Engineer: The target is rat lymphocyte antigen 6 complex locus protein G5c: DTLLDIPSQSPPLNQYLHCYRCLLETEELGCLLGSDTCLTPLGSTCVTLHIKNSSGFNVMVSDCRNKEQMVDCSYTRASPVFGFWIFYQCCFLDFCNNPKNRKNTMH

The starting nanobody, numbered sequentially rather than by an antibody scheme, is: EVQLVESGGGLVQPGRSLTLSCAASGSTFKIDFMGWYRQAPGKQRELVAAILIGITNYADSVKGRFTISRDNAKNSIYLQMNSLRPEDTALYYCARQDIDDIEIPYWGQGTQVTVSS

Modelled complex:
Amino acid sequence: DTLLDIPSQSPPLNQYLHCYRCLLETEELGCLLGSDTCLTPLGSTCVTLHIKNSSGFNVMVSDCRNKEQMVDCSYTRASPVFGFWIFYQCCFLDFCNNPKNRKNTMH
Amino acid sequence: EVQLVESGGGLVQPGRSLTLSCAASGSTFKIDFMGWYRQAPGKQRELVAAILIGITNYADSVKGRFTISRDNAKNSIYLQMNSLRPEDTALYYCARQDIDDIEIPYWGQGTQVTVSS
């Protein structure tokens, strides 16, 4: 019941998170592909990825991250190989990447 | 370990079509870039087409002639190559990059496409 029970940098090692999953989402149309939920591996996180191609077309993906990818949270890099720009946004509570919860943090 | 296996290359006449396939093994498809590169003798490897979920990029030289597609159930991508030209002759590589990690892409062994009369 306190903020000290919520990890600020990484989830507890003994915790599985339920996350919102959407494989293709636009701000205008919402989730277009794969609206569902998923369960993270132990010690992982929920994620929202903001993806822009070389033409500036922008979409979002919501998913469960696997454990070895935790170090890239809250930052992004362009993919120099394929020409996509990707910003990762991680969060550490059940369904924290739900659009309603993301909207509170994105605006 | 992820392995990428290309197939579908061959010798074809100009103006004809080929379909390349790339199957991934050793992992499930998640949120990954996949795509095709090609390398002609004496030239640098160049992007042909890439796909992330439903978003695509194409090299200008192949736009309108080549189409990339993805079948997640088969862990595979495909390159439909129409109106082939001698300039399309190259070793075609499948590539994969995990969008959650900034790491070097995984590469297949390549499949040769030769367009000549």
């Amino acid at each position: 019941d306190t903020l000290l029970d919520i990890p600020s940098q990484s989830p507890p090692l003994n915790q599985y998170l339920h996350c919102y999953r959407c494989l293709l989402e636009t701000e205008e149309l919402g989730c277009l592909l794969g609206s569902d939920t998923c369960l993270t591996p132990l010690g992982s996180t929920c994620v929202t990825l903001h993806i822009k191609n070389s033409s500036g077309f922008n979409v979002m993906v919501s998913d469960c991250r696997n454990k070895e990818q935790m170090v890239d949270c809250s930052y992004t890099r362009a993919s120099p190989v394929f020409g996509f720009w990707i910003f990762y946004q991680c969060c550490f509570l059940d369904f924290c990447n739900n659009p309603k919860n993301r909207k509170n943090t994105m605006h | 370990e992820v392995q990428l296996v290309e197939s579908g290359g061959g010798l074809v006449q100009p103006g004809r079509s080929l379909t390349l396939s790339c199957a991934a093994s050793g992992s499930t498809f998640k949120i990954d870039f996949m795509g095709w590169y090609r390398q002609a003798p004496g030239k640098q490897r160049e992007l042909v087409a890439a796909i992330l979920i439903g978003i695509t990029n194409y090299a200008d030289s192949v736009k309108g002639r080549f189409t990339i597609s993805r079948d997640n159930a088969k862990n595979s991508i495909y390159l439909q190559m129409n109106s082939l030209r001698p300039e399309d002759t190259a070793l075609y590589y499948c590539a994969r990059q995990d969008i959650d990690d900034i790491e070097i892409p995984y590469w297949g062994q390549g499949t040769q496409v030769t367009v000549s009369s």

Analyst: All structures and binding effects here come from computational prediction, not from laboratory measurement.

Engineer: What does Phe33Ala do in the binder's CDR1?

Analyst: It is predicted to stabilize the complex and becomes the working design. Phenylalanine lies against target Ser79, Phe82, Phe84 and Ile86, while alanine keeps only Phe82. Binder Tyr37 and Pro105 also let go of target Val81. Lost contacts don't explain a gain, but the ring may crowd this aromatic patch.

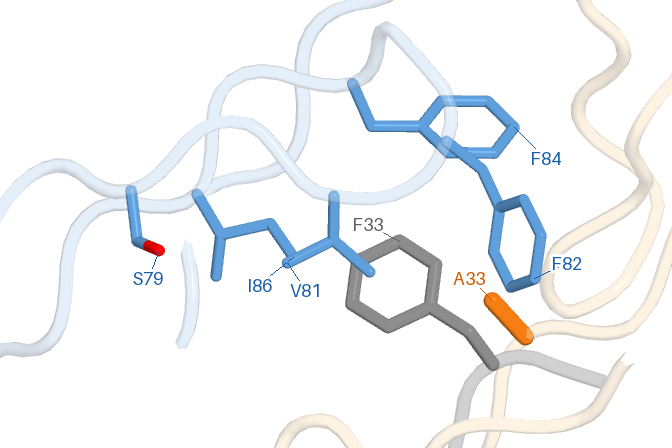
Phe33Ala, with the old side chain gray, the new one orange and target residues, including Phe82 and Phe84, blue. Dashes in these pictures mark polar contacts in a single prediction; a bond that most other predictions lack is treated as absent in the text.

Engineer: What about Met34Leu in CDR1 with Ile53Val in CDR2?

Analyst: The variant ranks about the same, so neither is kept. Either residue at 34 only grazes target Phe82. Shortening residue 53 turns packing against target Leu24 and Val61 into glancing contacts, while binder Ile102 picks up target Val81.

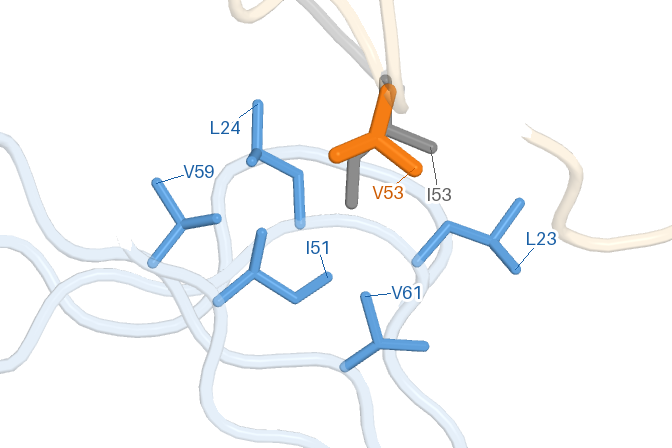
Ile53Val beside target Leu23, Leu24 and Val61.

Engineer: And Thr56Arg in CDR2?

Analyst: Predicted stability is essentially unchanged, and threonine stays. Both residues hydrogen-bond to target Asn53 through their own backbone, which may be why such a different side chain is tolerated.

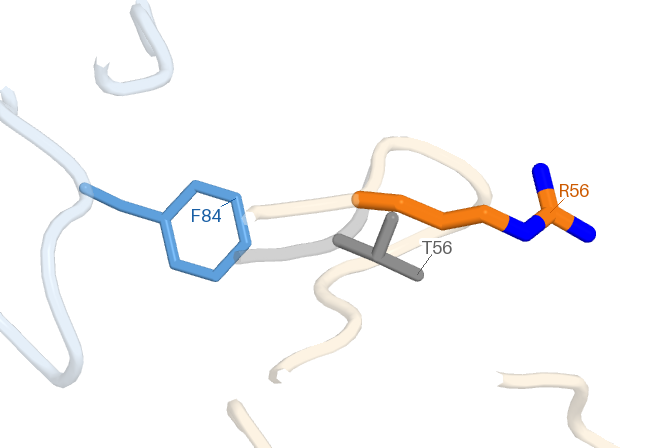
Thr56Arg shown with target Phe84.

Engineer: How do Asp100Tyr and Ile102Leu fare in CDR3?

Analyst: The pair ranks better, and both join the working design. Aspartate only skims target Arg65, Gln69 and Tyr88, whereas tyrosine rests against target Leu49 and Arg65 and hydrogen-bonds to Asp63. Its ring and hydroxyl plausibly suit a surface mixing hydrophobic and charged groups. Residue 102 goes from no consistent contact to brushing target Ser79 and Tyr88. This variant alone cannot divide the credit.

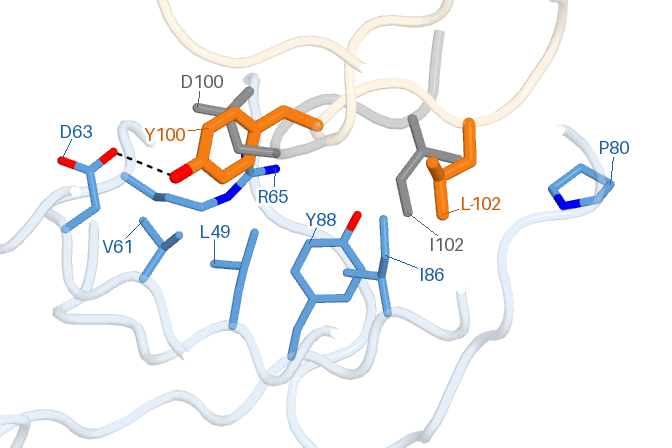
Asp100Tyr and Ile102Leu among target Leu49, Asp63, Arg65 and Tyr88.

Engineer: In the same loop, what comes of Gln97Asp with Ile99Val?

Analyst: They rank level with the working design and are set aside. Aspartate keeps target Val81 but gives up glutamine's hydrogen bond to Ser79 and its contact with Phe82. Valine preserves isoleucine's contacts. Binder Lys30 gains a salt bridge to target Asp63, so gains and losses may cancel.

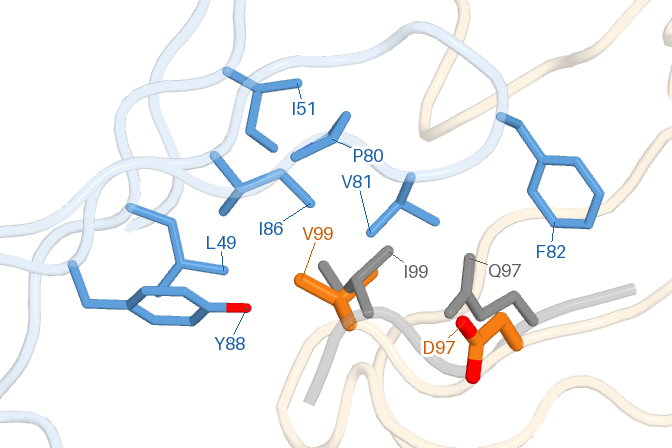
Gln97Asp and Ile99Val with target Val81, Phe82, Leu49 and Ile86.

Engineer: What about Lys30Glu in CDR1 with Ile55Leu in CDR2?

Analyst: Together they are predicted to stabilize the complex slightly, and both carry forward. Lysine puts a positive charge near target Arg21, and glutamate replaces that likely repulsion with a salt bridge. Leucine keeps target Val59 and Phe84, leaves Phe57, and adds Ile51, Lys52 and Asn53. Either mutation could supply the small gain.

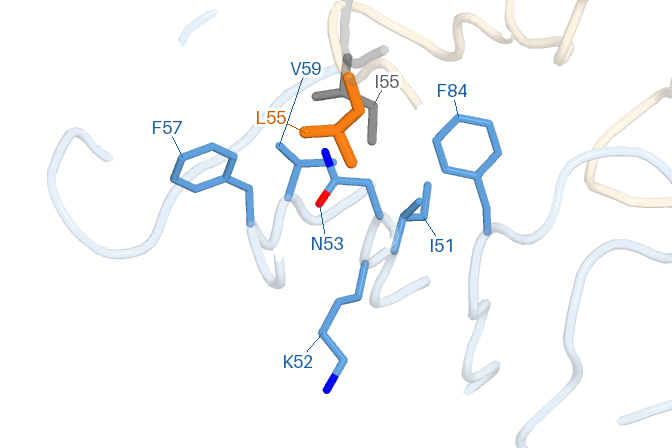
Ile55Leu among target Ile51, Asn53, Phe57, Val59 and Phe84.

Engineer: What happens with Ala33Met and, in CDR2, Ala50Trp?

Analyst: The ranking hardly moves, so both alanines remain. Methionine adds target Phe84 to the Phe82 contact, while tryptophan keeps Phe82 and trades Phe84 for Phe57. The binder shifts position, gaining contact with target Leu23 as its own Leu55 leaves target Ile51 and Val59. The bulk seems to be absorbed by rearrangement, without net benefit.

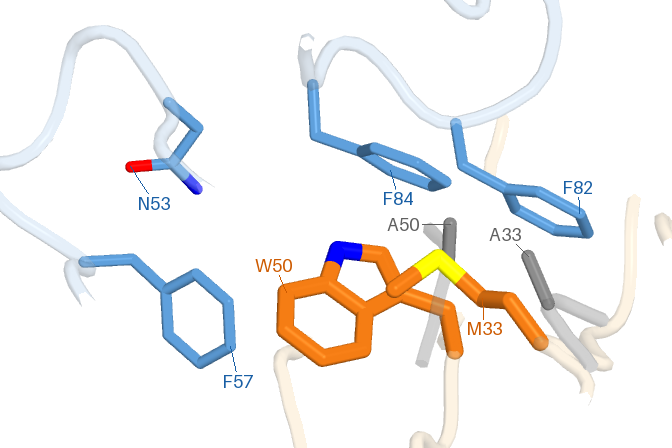
Ala33Met and Ala50Trp near target Phe57, Phe82 and Phe84.

Engineer: And Tyr100Asp alone, restoring the starting residue?

Analyst: That is predicted to destabilize the complex, so tyrosine stays. Aspartate forms a salt bridge with target Arg65 and hydrogen bonds to Tyr88 and Arg77, but loses tyrosine's contacts with Leu49 and Asp63. Binder Glu30 also loses its salt bridge, and binder Ile99 its backbone bond to target Tyr88. With binder Leu102 held constant, this shows that tyrosine itself contributes, probably through packing that the new polar contacts cannot replace.

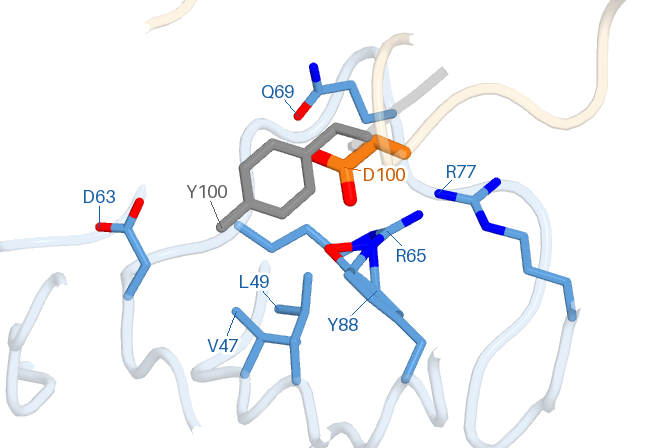
Tyr100Asp with target Leu49, Asp63, Arg65 and Tyr88.

Engineer: What do the binder mutations Ile51Val in CDR2 and Arg96Leu in CDR3 do?

Analyst: They leave predicted stability about where it is and are not adopted. Before and after, residue 51 scarcely reaches target Phe84, and residue 96 scarcely reaches target Phe82. Both appear peripheral to the interface.

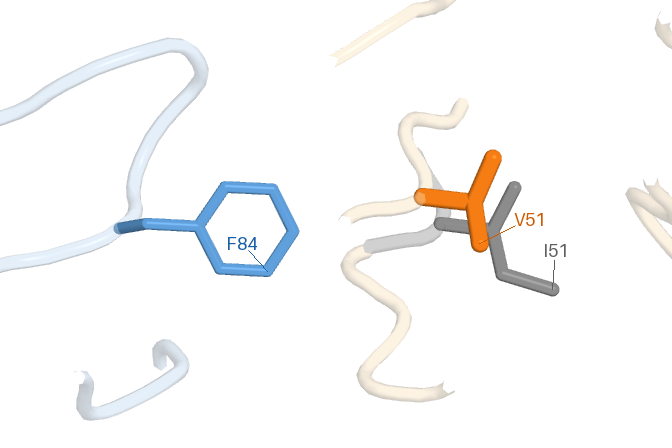
Binder Ile51Val shown with target Phe84.

Engineer: How about Asn57Thr in CDR2 with Tyr100Ser?

Analyst: This variant ranks far worse and is dropped. In the working design, Asn57 hydrogen-bonds to target Ser54 and the backbone of Phe82 and leans on Phe84, while binder Tyr100 covers target Leu49, Asp63 and Arg65. The variant cannot be placed reliably on the target, so its contacts are unknown. It may weaken two anchors at once, but their shares can't be separated.

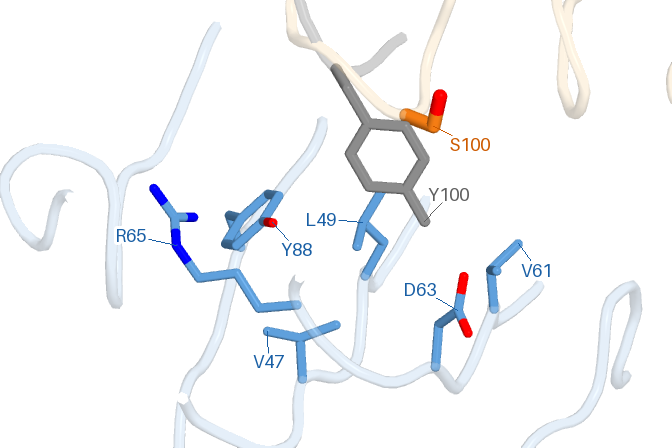
Tyr100Ser shown with target Leu49, Asp63 and Arg65.

Engineer: What does Gln97Ser do on its own?

Analyst: It makes no clear difference to the ranking, and glutamine is retained. The shorter serine holds target Phe82 but loses Val81, and binder Ile99 leaves target Ile86. New contacts from binder Glu30 and Ile31 to target Leu23 may compensate.

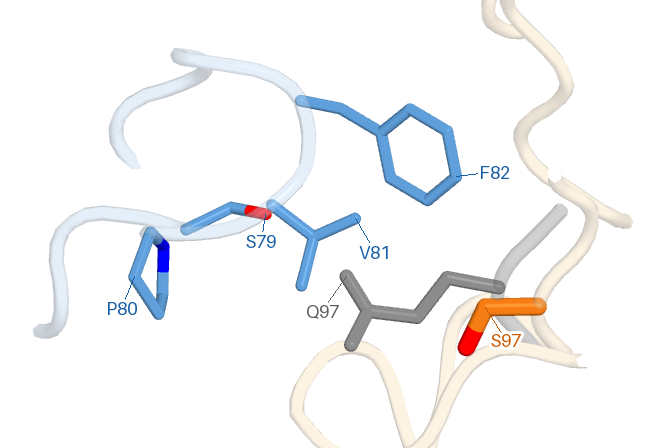
Gln97Ser beside target Val81 and Phe82.

Engineer: And Gln97Arg together with Ile99Val?

Analyst: The pair ranks about even, leaving the working design as it is. Arginine meets target Val81 and Phe82 as glutamine does, perhaps using its aliphatic stem. Valine keeps target Ile86 and the backbone bond to Tyr88, although here it loses Leu49.

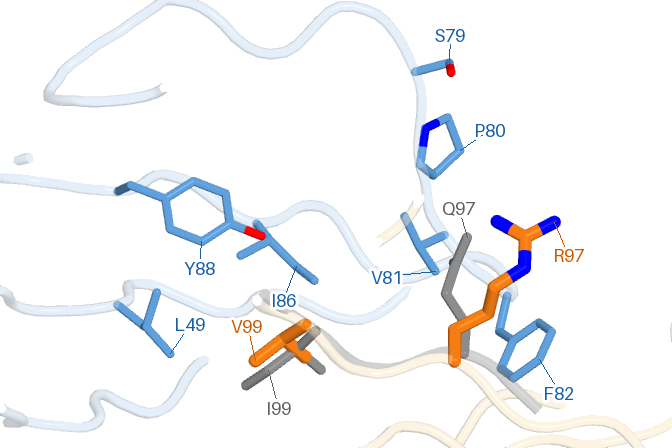
Gln97Arg and Ile99Val with target Val81, Phe82, Ile86 and Tyr88.

Engineer: What is the effect of Leu52Trp in CDR2?

Analyst: It is predicted to destabilize the complex greatly, so leucine stays. Tryptophan retains target Ile51 and Phe84 and even adds Ile86. Elsewhere, though, binder Glu30 loses its salt bridge, Ile99 its backbone hydrogen bond, and Tyr100 its contact with target Arg65, while binder Asp98 pairs with target Lys67. The large ring probably disturbs how the other loops sit, so more local contact need not mean a better interface.

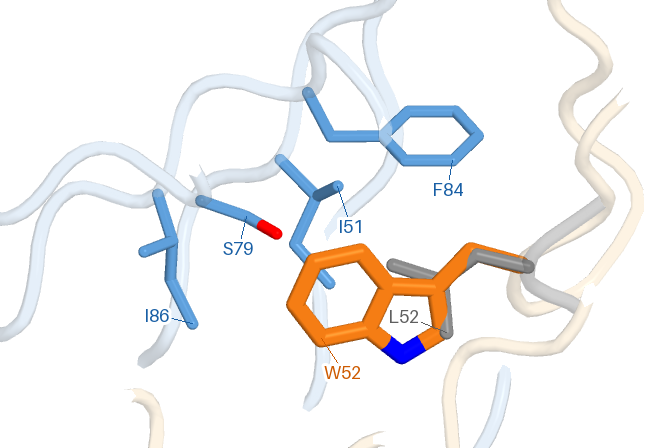
Leu52Trp near target Ile51, Phe84 and Ile86.

Engineer: What about Ala95Gln, at the base of CDR3?

Analyst: The predicted effect is neutral, and it isn't taken up. Glutamine adds target Val81 to alanine's contact with Phe82, and binder Tyr37 gains a hydrogen bond to that phenylalanine's backbone. Binder Tyr100 loses target Arg65, possibly offsetting both.

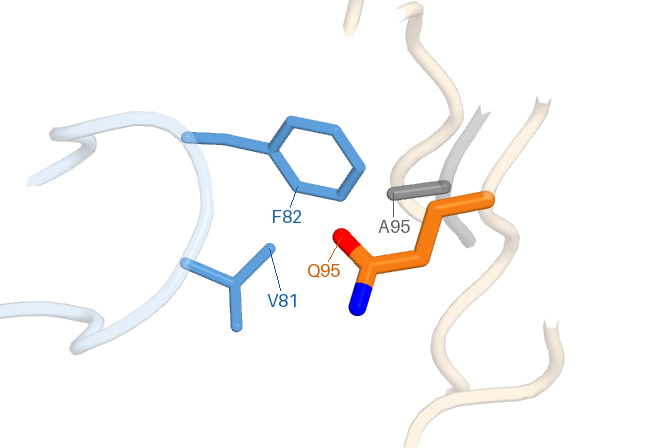
Ala95Gln beside target Val81 and Phe82.

Engineer: And Glu103Asp, further along CDR3?

Analyst: It ranks much the same, so glutamate remains. Neither residue makes lasting contact with the target, and the charge is conserved, so the interface presumably sees little difference.

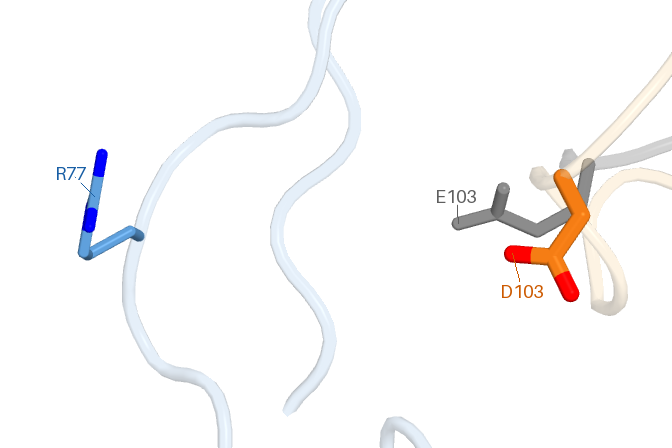
Glu103Asp shown with target Arg77.

Engineer: What does Ile99Val do by itself?

Analyst: It ranks slightly better and enters the working design. Both branched side chains nestle against target Leu49 and Ile86, with a backbone hydrogen bond to Tyr88, so the contacts don't explain the gain. The earlier neutral variants containing valine also change residue 97, which might mask a small benefit.

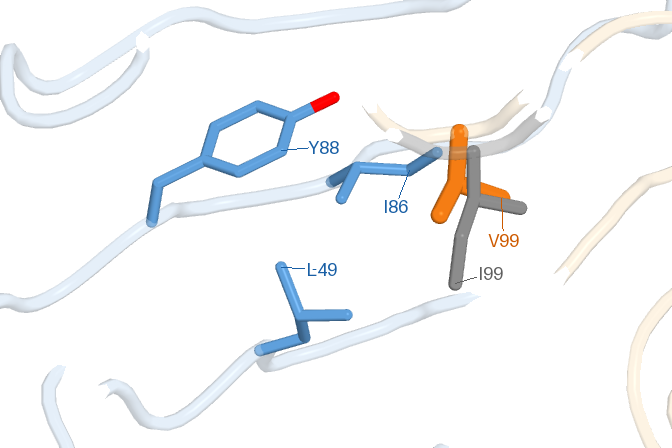
Ile99Val with target Leu49, Ile86 and Tyr88.

Engineer: How does Gln97Ala fare on that background?

Analyst: It ranks worse, and glutamine is kept. Alanine holds target Phe82 but loses Val81. Binder Tyr37 and Ala95 stop packing against target Phe82, though Tyr37 gains a bond to its backbone, and binder Val99 leaves target Ile86. The serine variant loses the Val81 and Ile86 contacts without penalty, so looser packing around Phe82 may be the difference, though residue 99 also differs between them.

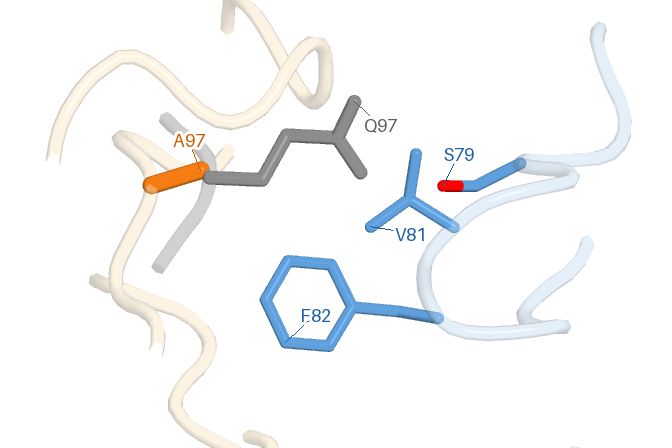
Gln97Ala beside target Ser79, Val81 and Phe82.

Engineer: What about Ala33Leu with Thr56Leu?

Analyst: The combination is predicted to destabilize the complex and is discarded. Leucine at 33 reaches target Phe84 as well as Phe82. Residue 56 keeps its backbone bond to target Asn53, but binder Leu55 and Asn57 no longer pack against that residue. Crowding at 33 would echo the starting phenylalanine, yet methionine is tolerated alongside Ala50Trp, so the cause remains uncertain.

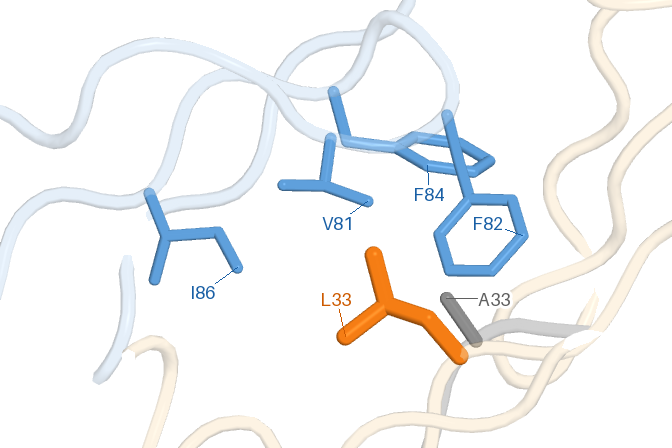
Ala33Leu near target Phe82 and Phe84.

Engineer: And Leu52Gln with Tyr100Phe?

Analyst: That ranks far worse, and neither is kept. Glutamine still touches target Ile51 and Phe84, and phenylalanine, like tyrosine, touches target Leu49 and Arg65. Binder Asn57 loses its contact with target Asn53 and its bond to the Gly83 backbone. Placing a polar amide between hydrophobic residues could be costly, but the missing tyrosine hydroxyl can't be excluded as a cause.

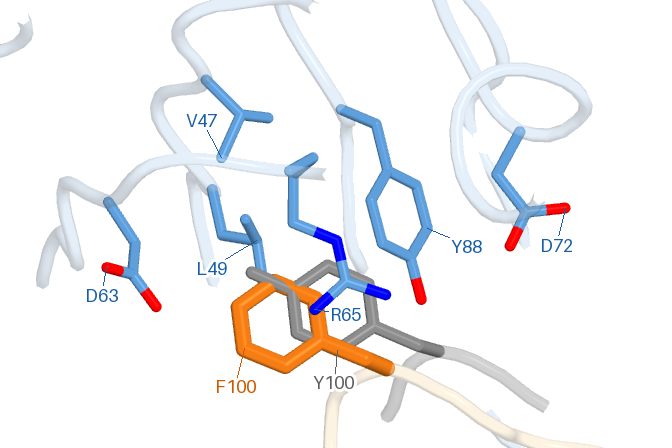
Tyr100Phe among target Leu49, Asp63 and Arg65.

Engineer: Which design ranks best overall?

Analyst: The one carrying Lys30Glu, Phe33Ala, Ile55Leu, Ile99Val, Asp100Tyr and Ile102Leu. It ranks far better than the start, with moderate confidence in its predicted interface. Its sequence is: EVQLVESGGGLVQPGRSLTLSCAASGSTFEIDAMGWYRQAPGKQRELVAAILIGLTNYADSVKGRFTISRDNAKNSIYLQMNSLRPEDTALYYCARQDVYDLEIPYWGQGTQVTVSS

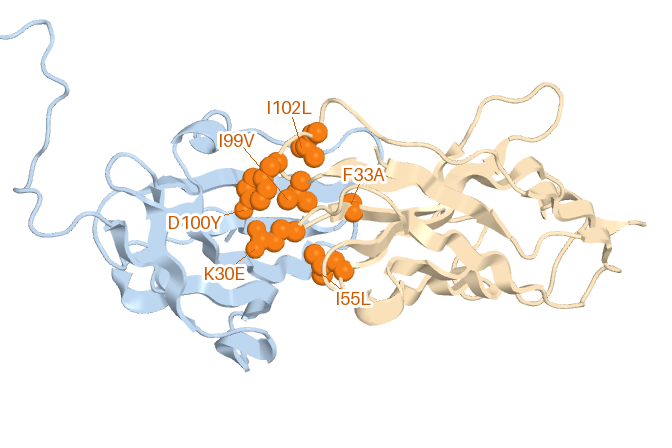
The whole final complex, with the target pale blue, the binder pale orange and side chains that differ from the start as orange spheres.

Engineer: So what does this target want from a binder?

Analyst: The predictions favor closely fitted hydrophobic packing edged with polar contacts. Target Phe82 is surrounded by binder Ala33, Tyr37, Leu47, Ala50, Ala95 and Gln97. Alanine is preferred to phenylalanine at 33, while 97 accepts several polar residues. Beside them, binder Leu52 covers target Ile51 and Phe84, Leu55 reaches target Val59, and Asn57 supplies hydrogen bonds to target Ser54 and nearby backbone.

In CDR3, they favor a compact branched residue at 99 against target Leu49 and Ile86, its backbone bonded to Tyr88, and tyrosine at 100 across target Leu49 and Arg65. An acidic residue at 30 appears to suit target Arg21, although that evidence comes from a paired mutation.

They disfavor tryptophan at 52, alanine at 97 and aspartate at 100, along with the pairs Asn57Thr with Tyr100Ser, Leu52Gln with Tyr100Phe, and Ala33Leu with Thr56Leu. Added bulk around target Phe82 and Phe84 brings no predicted gain, even where it adds contacts.